The binder covers a patch of β-strands and adjoining loops on a CxxH/CxxC protein, formed by the start of the target chain and a stretch near its far end. The binder is a nanobody of 126 residues, numbered sequentially along the chain rather than by an antibody scheme. All structures and outcomes here are computed, and none has been confirmed by experiment.

Target sequence: MARLLCKCGEYLSTVEAPNDVQLHVYTDKEWDDIINMGDLIDPLSIPDPKNEVWHCTNCGRIYVFNEDNTVKRIYSLEEDTEK

Starting nanobody: EVQLLESGGGEVQPGGSLRLSCAASGFTSDNYALSWYRQAPGKQREWVSTIITSDRTYYAESVKGRFTISRDNAKNTLYLQMSSLRAEDTAVYYCAAAEIKEYYDVYIIMDDDDYWGQGTLVTVKP

Co-folded model of the target and the binder:
Amino acid sequence: MARLLCKCGEYLSTVEAPNDVQLHVYTDKEWDDIINMGDLIDPLSIPDPKNEVWHCTNCGRIYVFNEDNTVKRIYSLEEDTEK
Amino acid sequence: EVQLLESGGGEVQPGGSLRLSCAASGFTSDNYALSWYRQAPGKQREWVSTIITSDRTYYAESVKGRFTISRDNAKNTLYLQMSSLRAEDTAVYYCAAAEIKEYYDVYIIMDDDDYWGQGTLVTVKP
């Protein structure tokens, strides 16, 4: 994978495993396919999500990548409404 | 081809300073990130700092406030000014160059694209 220099100035990397940068995000359809693989699921057989998703640990931006590791979408935190 | 040569390593007392240099050649575009990495004996290589062509600099938490990365584009040279050195800073320091892709002030560096120097040893006495 790669390293990402976020707009907020944070350096993001997934070299460490586990890390706090990469998110495992599946559509509900993808998730349904996983849970229907059998009665018992080997964790090593779980397919990767279609699109890799990273989250900035400093500013909260979400980066969605295409399969070729180009940037598909960038989402910025609009508002932190934690109560 | 991109070629990188580090210099400036040596022995220093705790609290001391050193400046590392990395002479670079072979760049054909302005889209390179220049980085310093270090590897202590028996440990994995770790990222230290990165500078891109637009004066944007990035630092590992362990070196923030003590190390300063810079470049001289006229000399095609990368520097790492190290201050307040500690025993844990003892390592072989490597410079690296990689092509970057920019998307709206976000820079992506692919792991497979790095060019590496041979390294220069920095020893901070206990």

In the starting model, the binder's CDR3 loop lies along a target strand, with binder Y107 and I109 making backbone-to-backbone hydrogen bonds to target L5 and R3, respectively. Target R3 also forms salt bridges with binder D111 and D114. Each trial makes one or more swaps in the parent, meaning the best design so far, and is judged against it.

## Trial 1: Y58H and I108W

If I introduce Y58H and I108W, does binding go down? Yes, it is predicted to drop. In the parent, binder Y58 in CDR2 rests against target L5 and G9, while binder I108 in CDR3 meets target V71. The variant cannot be placed reliably on the target, so its contacts are unknown, and neither swap can be blamed alone. Both are discarded.

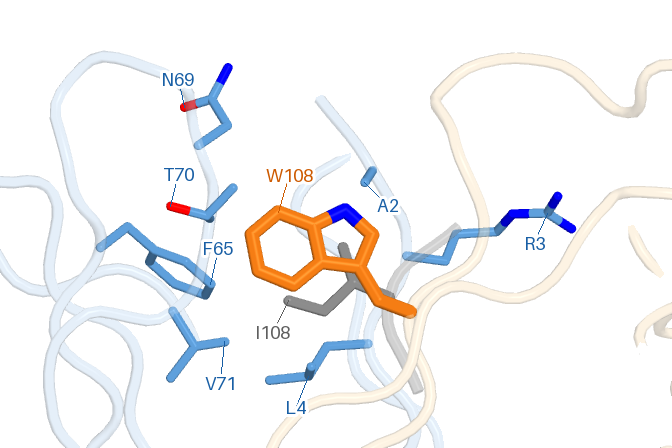
I108W is shown with the old side chain in gray, the new one in orange and target residues, including L4, F65 and V71, in blue. Here and below, any dashes link polar atoms that lie close in one sampled model; the description keeps to bonds found in a majority of the models.

## Trial 2: D105L

In which direction does D105L push binding? Downward, in the prediction. Binder D105 in CDR3 lies against target K7, and the leucine variant has no dependable modelled position. A branched, oily side chain may sit poorly beside the charged lysine, though that is an inference. The parent stays.

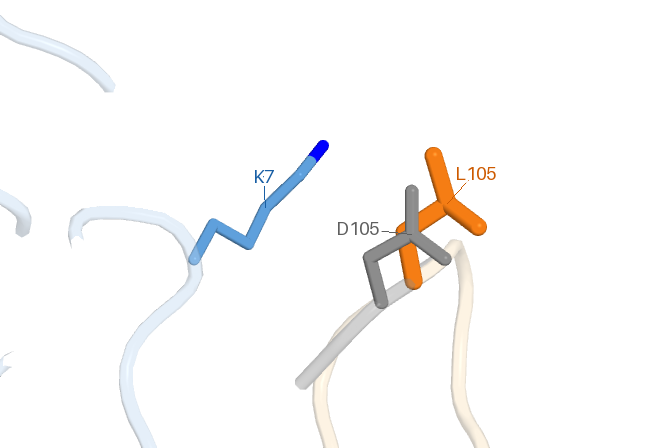
D105L is shown beside target K7.

## Trial 3: D111M

Is D111M harmful or helpful? Harmful, apparently, as predicted binding weakens. Binder D111 in CDR3 touches target M1 and A2 and forms a salt bridge with target R3. The variant's placement is uncertain, but neutral methionine cannot pair with arginine's charge, which plausibly explains the loss. Aspartate is retained.

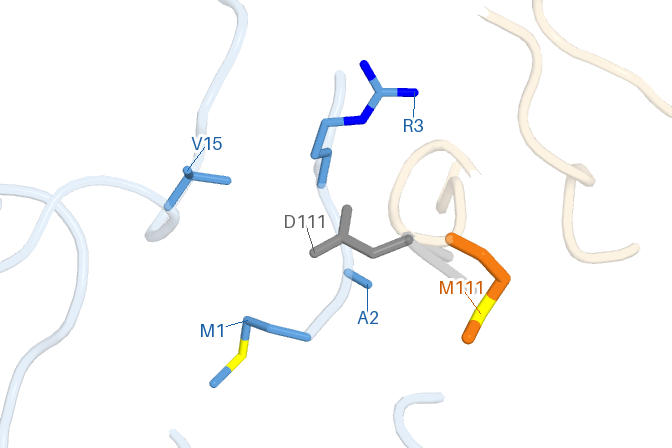
D111M is shown with target M1, A2, R3 and V15.

## Trial 4: Y58R and Y104D

How is the thermodynamic favourability of binding affected by Y58R with Y104D? It is predicted to go down. Binder Y58 covers target L5 and G9, whereas binder Y104 in CDR3 only grazes target K7. No trustworthy arrangement emerges for the variant. Arginine may be a poor substitute for a ring on that nonpolar surface, but this trial cannot separate the swaps, and the pair is dropped.

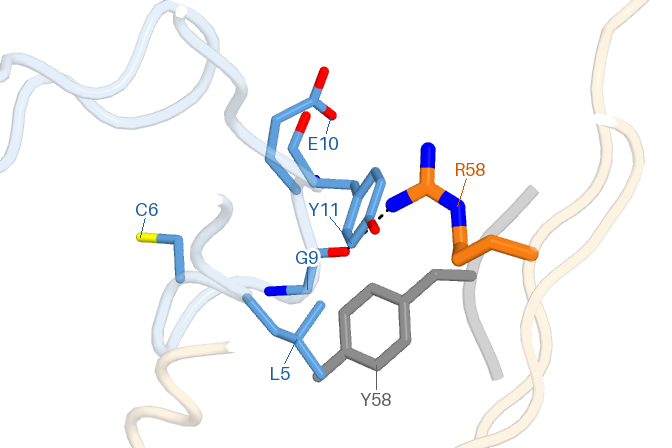
Y58R is shown near target L5, G9 and Y11.

## Trial 5: Y104I

Does Y104I improve complementarity with the target? No, modelled binding worsens. Binder Y104 has only a glancing contact with target K7, and the isoleucine variant cannot be positioned with confidence. So faint a contact does not explain the decline. The starting design remains the parent.

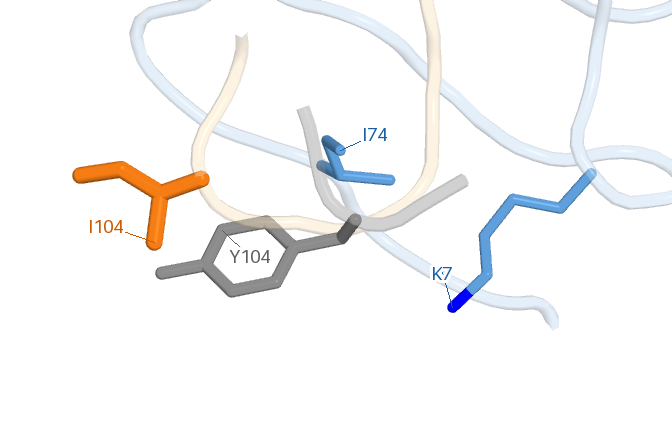
Y104I is shown near target K7 and I74, with the variant laid onto the earlier design's pose.

## Trial 6: D105G and V106A

If I introduce D105G and V106A, does binding go down? No, it is predicted to go up. Before the swaps, binder D105 leans on target K7, and its CDR3 neighbour V106 contacts target L4, K7 and Y63. Afterwards, G105 just brushes target L5, C6 and K7, while A106 stays against target Y63.

Elsewhere, binder R56 gains a hydrogen bond to the backbone of target C6, and binder I108 reaches target F65. Binder M110 and D111 lose touch with target A2 and M1, respectively. Smaller side chains may let the loop settle more comfortably, although neither swap earns separate credit. Both enter the new parent.

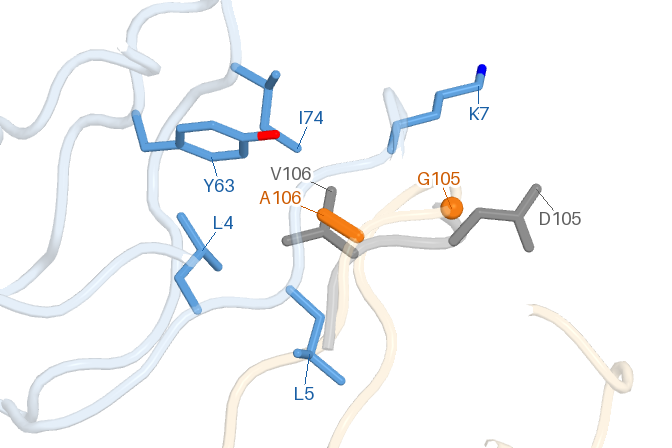
V106A and D105G are shown with target L4, L5, K7 and Y63.

## Trial 7: I108Y

In which direction does I108Y push binding? Downward, according to the model. In the current parent, binder I108 nestles among target L4, F65 and V71. Tyrosine keeps target L4 and F65 but trades V71 for A2 and N69, and binder Y103 loses contact with target T70. The large ring and its polar tip may fit this hydrophobic patch less well, despite reaching farther. The swap is rejected.

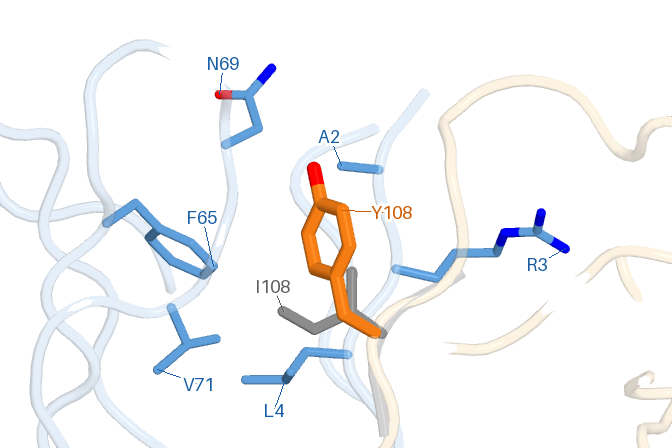
I108Y is shown among target A2, L4, F65, N69 and V71.

## Trial 8: Y104D

Is Y104D on its own harmful or helpful? Neither, apparently, since predicted binding stays about the same. Binder Y104 skims target K7 and I74, whereas aspartate forms a salt bridge with that lysine. Meanwhile, binder R56 loses its hydrogen bond to the backbone of target C6. The gain and loss may cancel, and the parent is unchanged.

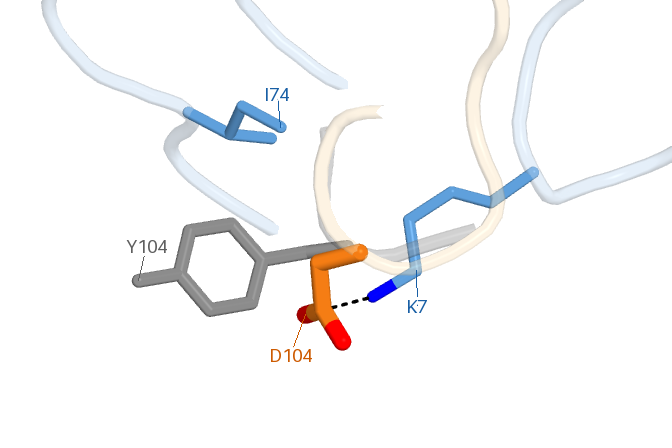
Y104D is shown with target K7 and I74.

## Trial 9: Y107R

How is the thermodynamic favourability of binding affected by Y107R? It falls steeply in the prediction. Binder Y107 in CDR3 both lies against target L5 and pairs with its backbone. The arginine variant yields no reliable bound arrangement. Arginine could in principle make the same backbone bond, so the result suggests that the ring matters, perhaps by shielding the leucine and steadying the paired strands. Tyrosine stays.

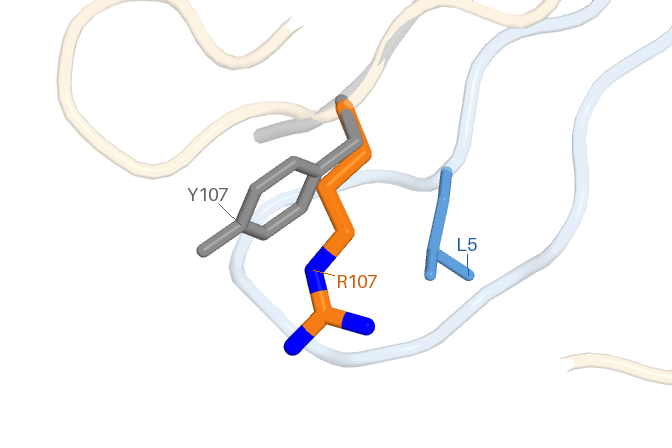
Y107R is shown beside target L5.

## Trial 10: Y104F and D112M

Do Y104F and D112M improve complementarity at the interface? No, computed binding is essentially unchanged. Where binder Y104 lightly touches target K7 and I74, phenylalanine settles against I74. Binder position 112, also in CDR3, has no lasting target contact as either aspartate or methionine. The added nonpolar contact brings no evident benefit in this pairing, and neither swap is kept.

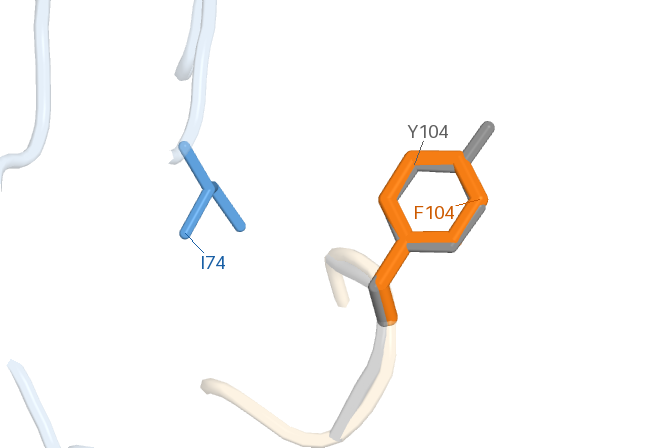
Y104F is shown beside target I74.

## Trial 11: I108L

If I introduce I108L, does binding go down? No, predicted binding goes up. Binder I108 contacts target L4, F65 and V71, while leucine rests on L4 alone. Around it, binder Y103 gains a hydrogen bond to the backbone of target V71, and binder D111 gains one to the backbone of target A2, plus contact with target M1.

The bond from binder R56 to target C6 disappears, as does the contact between binder Y103 and target T70. Leucine is as large as isoleucine but branches farther from the backbone, which may help its neighbours sit better while keeping the site hydrophobic. This variant becomes the parent.

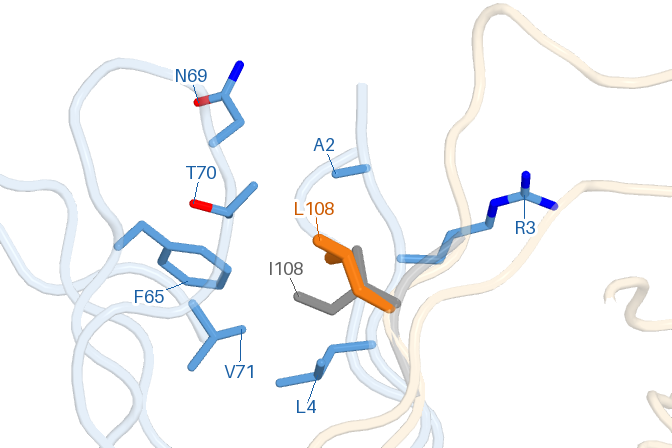
I108L is shown among target A2, L4, F65, T70 and V71.

## Trial 12: Y104D

In which direction does Y104D push binding in this parent? Upward, the prediction says. A marginal contact between binder Y104 and target K7 again becomes a salt bridge. This time binder R56 gains a hydrogen bond to the backbone of target K7, though binder I52 leaves target L5.

In trial 8, the same swap costs binder R56 a hydrogen bond, which may explain the different outcomes. A swap's value can depend on the design that receives it. Y104D is carried forward.

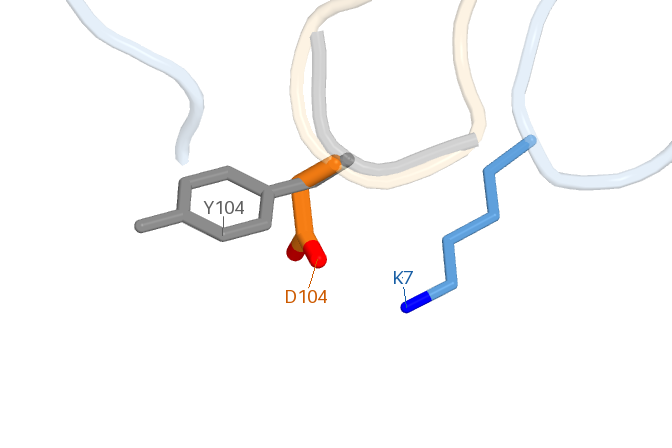
Y104D is shown beside target K7.

## Trial 13: S29I

Is S29I harmful or helpful? Very harmful, apparently, with a large fall in predicted binding. Binder position 29 in CDR1 makes no persistent target contact before or after the swap, yet the interface shifts. Binder Y37 and R56 lose their hydrogen bonds to target R3 and K7, respectively. Binder I52 and R56 now touch target L5, and binder Y58 exchanges its packing against target G9 for a hydrogen bond to that residue's backbone. An indirect effect on loop shape is possible, but the contacts leave the cause open. Serine is retained.

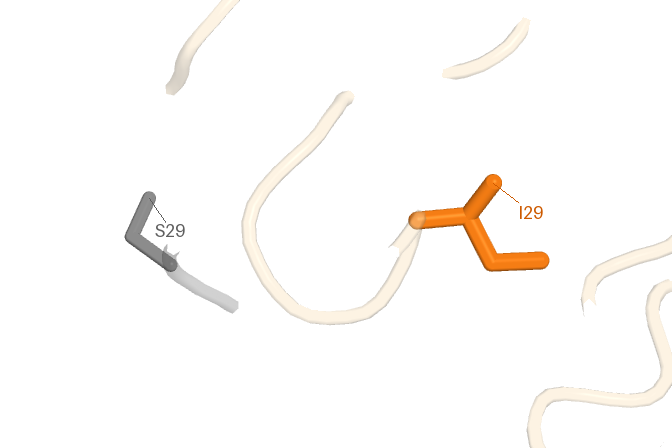
S29I is shown with the old binder laid onto the new pose and no target residue close enough to draw.

## Trial 14: A98W

How is the thermodynamic favourability of binding affected by A98W? It is predicted to drop sharply. Binder A98, at the base of CDR3, scarcely reaches target R3, whereas tryptophan presses against it. Binder D111 loses its hydrogen bond to the backbone of target M1 and its contact with target A2, and binder R56 loses its bond to target K7.

Binder I52 regains target L5, and binder D104 adds a backbone hydrogen bond to target K7, but these evidently do not compensate. The bulky ring probably crowds the arginine's surroundings. The parent stands.

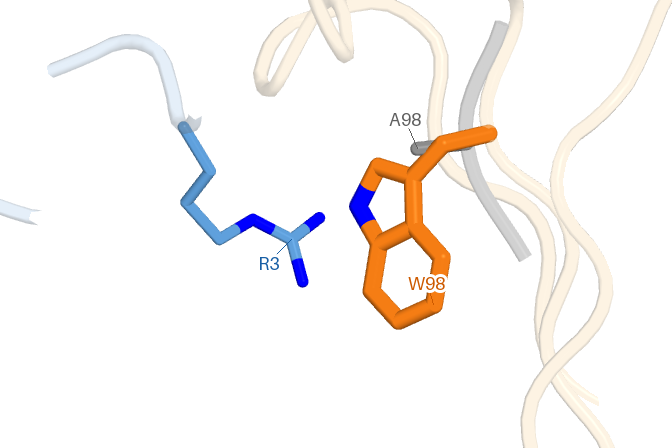
A98W is shown beside target R3.

## Trial 15: L108N

Does L108N improve complementarity with the target? No, binding is expected to worsen. Binder L108 sits against target L4, while asparagine instead hydrogen-bonds to the backbone of target N69. Binder R56 also loses its bond to target K7, and binder D111 its contact with target A2. The new polar bond seems a poor exchange for hydrophobic packing, and leucine stays.

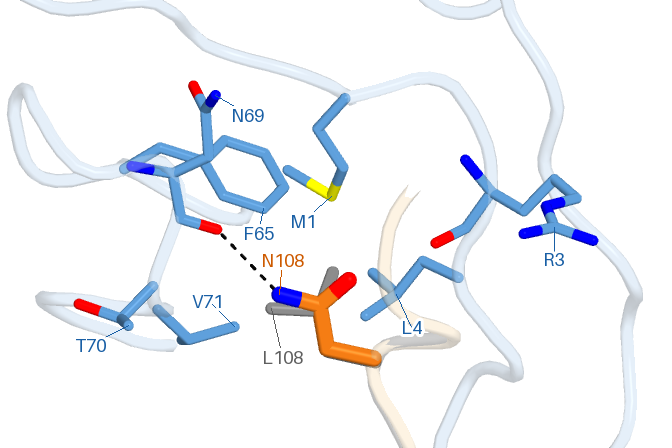
L108N is shown among target L4, F65, N69 and V71.

## Trial 16: K101R

If I introduce K101R, does binding go down? No, it holds about steady in the model. Binder position 101 in CDR3 only grazes target T70 with either side chain. Keeping a positive charge at such a peripheral site probably changes little, and the swap is not adopted.

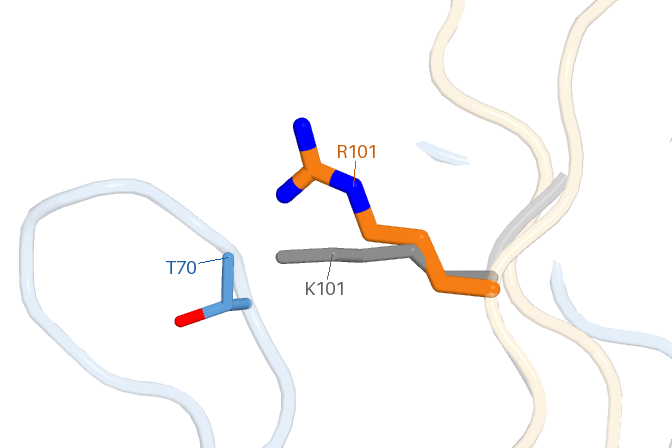
K101R is shown beside target T70.

## The best design

The best design comes from trial 12 and carries Y104D, D105G, V106A and I108L. Its predicted binding is far better than that of the starting nanobody, although confidence in the modelled interface is moderate.

Final sequence: EVQLLESGGGEVQPGGSLRLSCAASGFTSDNYALSWYRQAPGKQREWVSTIITSDRTYYAESVKGRFTISRDNAKNTLYLQMSSLRAEDTAVYYCAAAEIKEYDGAYLIMDDDDYWGQGTLVTVKP

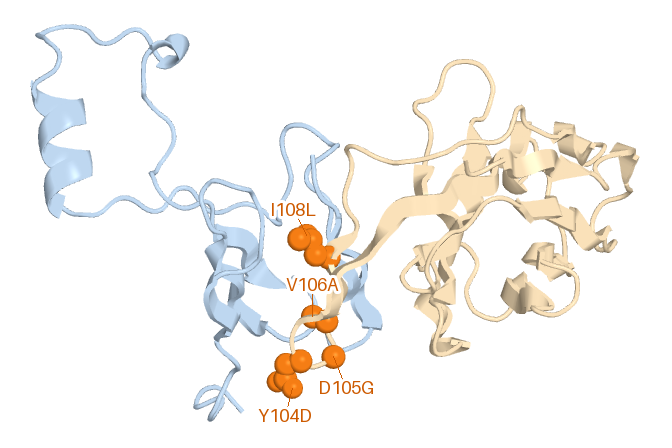
The whole final complex is shown with the target in pale blue, the binder in pale orange and the side chains that differ from the start as orange spheres.

## What this target wants

The predictions favour a CDR3 that pairs with the backbone of target R3 and L5 through binder I109 and Y107, with the tyrosine ring retained. They also favour acidic partners for the target's basic residues: binder D111 and D114 at target R3 and, in a suitable loop, binder D104 at target K7. Binder Y37, W47, R56, Y58 and Y103 add surrounding contacts, though none is tested alone.

Within the binder's loop, the favoured choices are glycine and alanine together at 105 and 106, and a medium-sized aliphatic side chain at 108, preferably leucine against target L4. The predictions disfavour tyrosine or asparagine at binder 108, isoleucine at 104, leucine at 105 and methionine at 111. The largest predicted penalties come from arginine at 107, tryptophan at 98 and isoleucine at 29, a binder position with no lasting target contact of its own.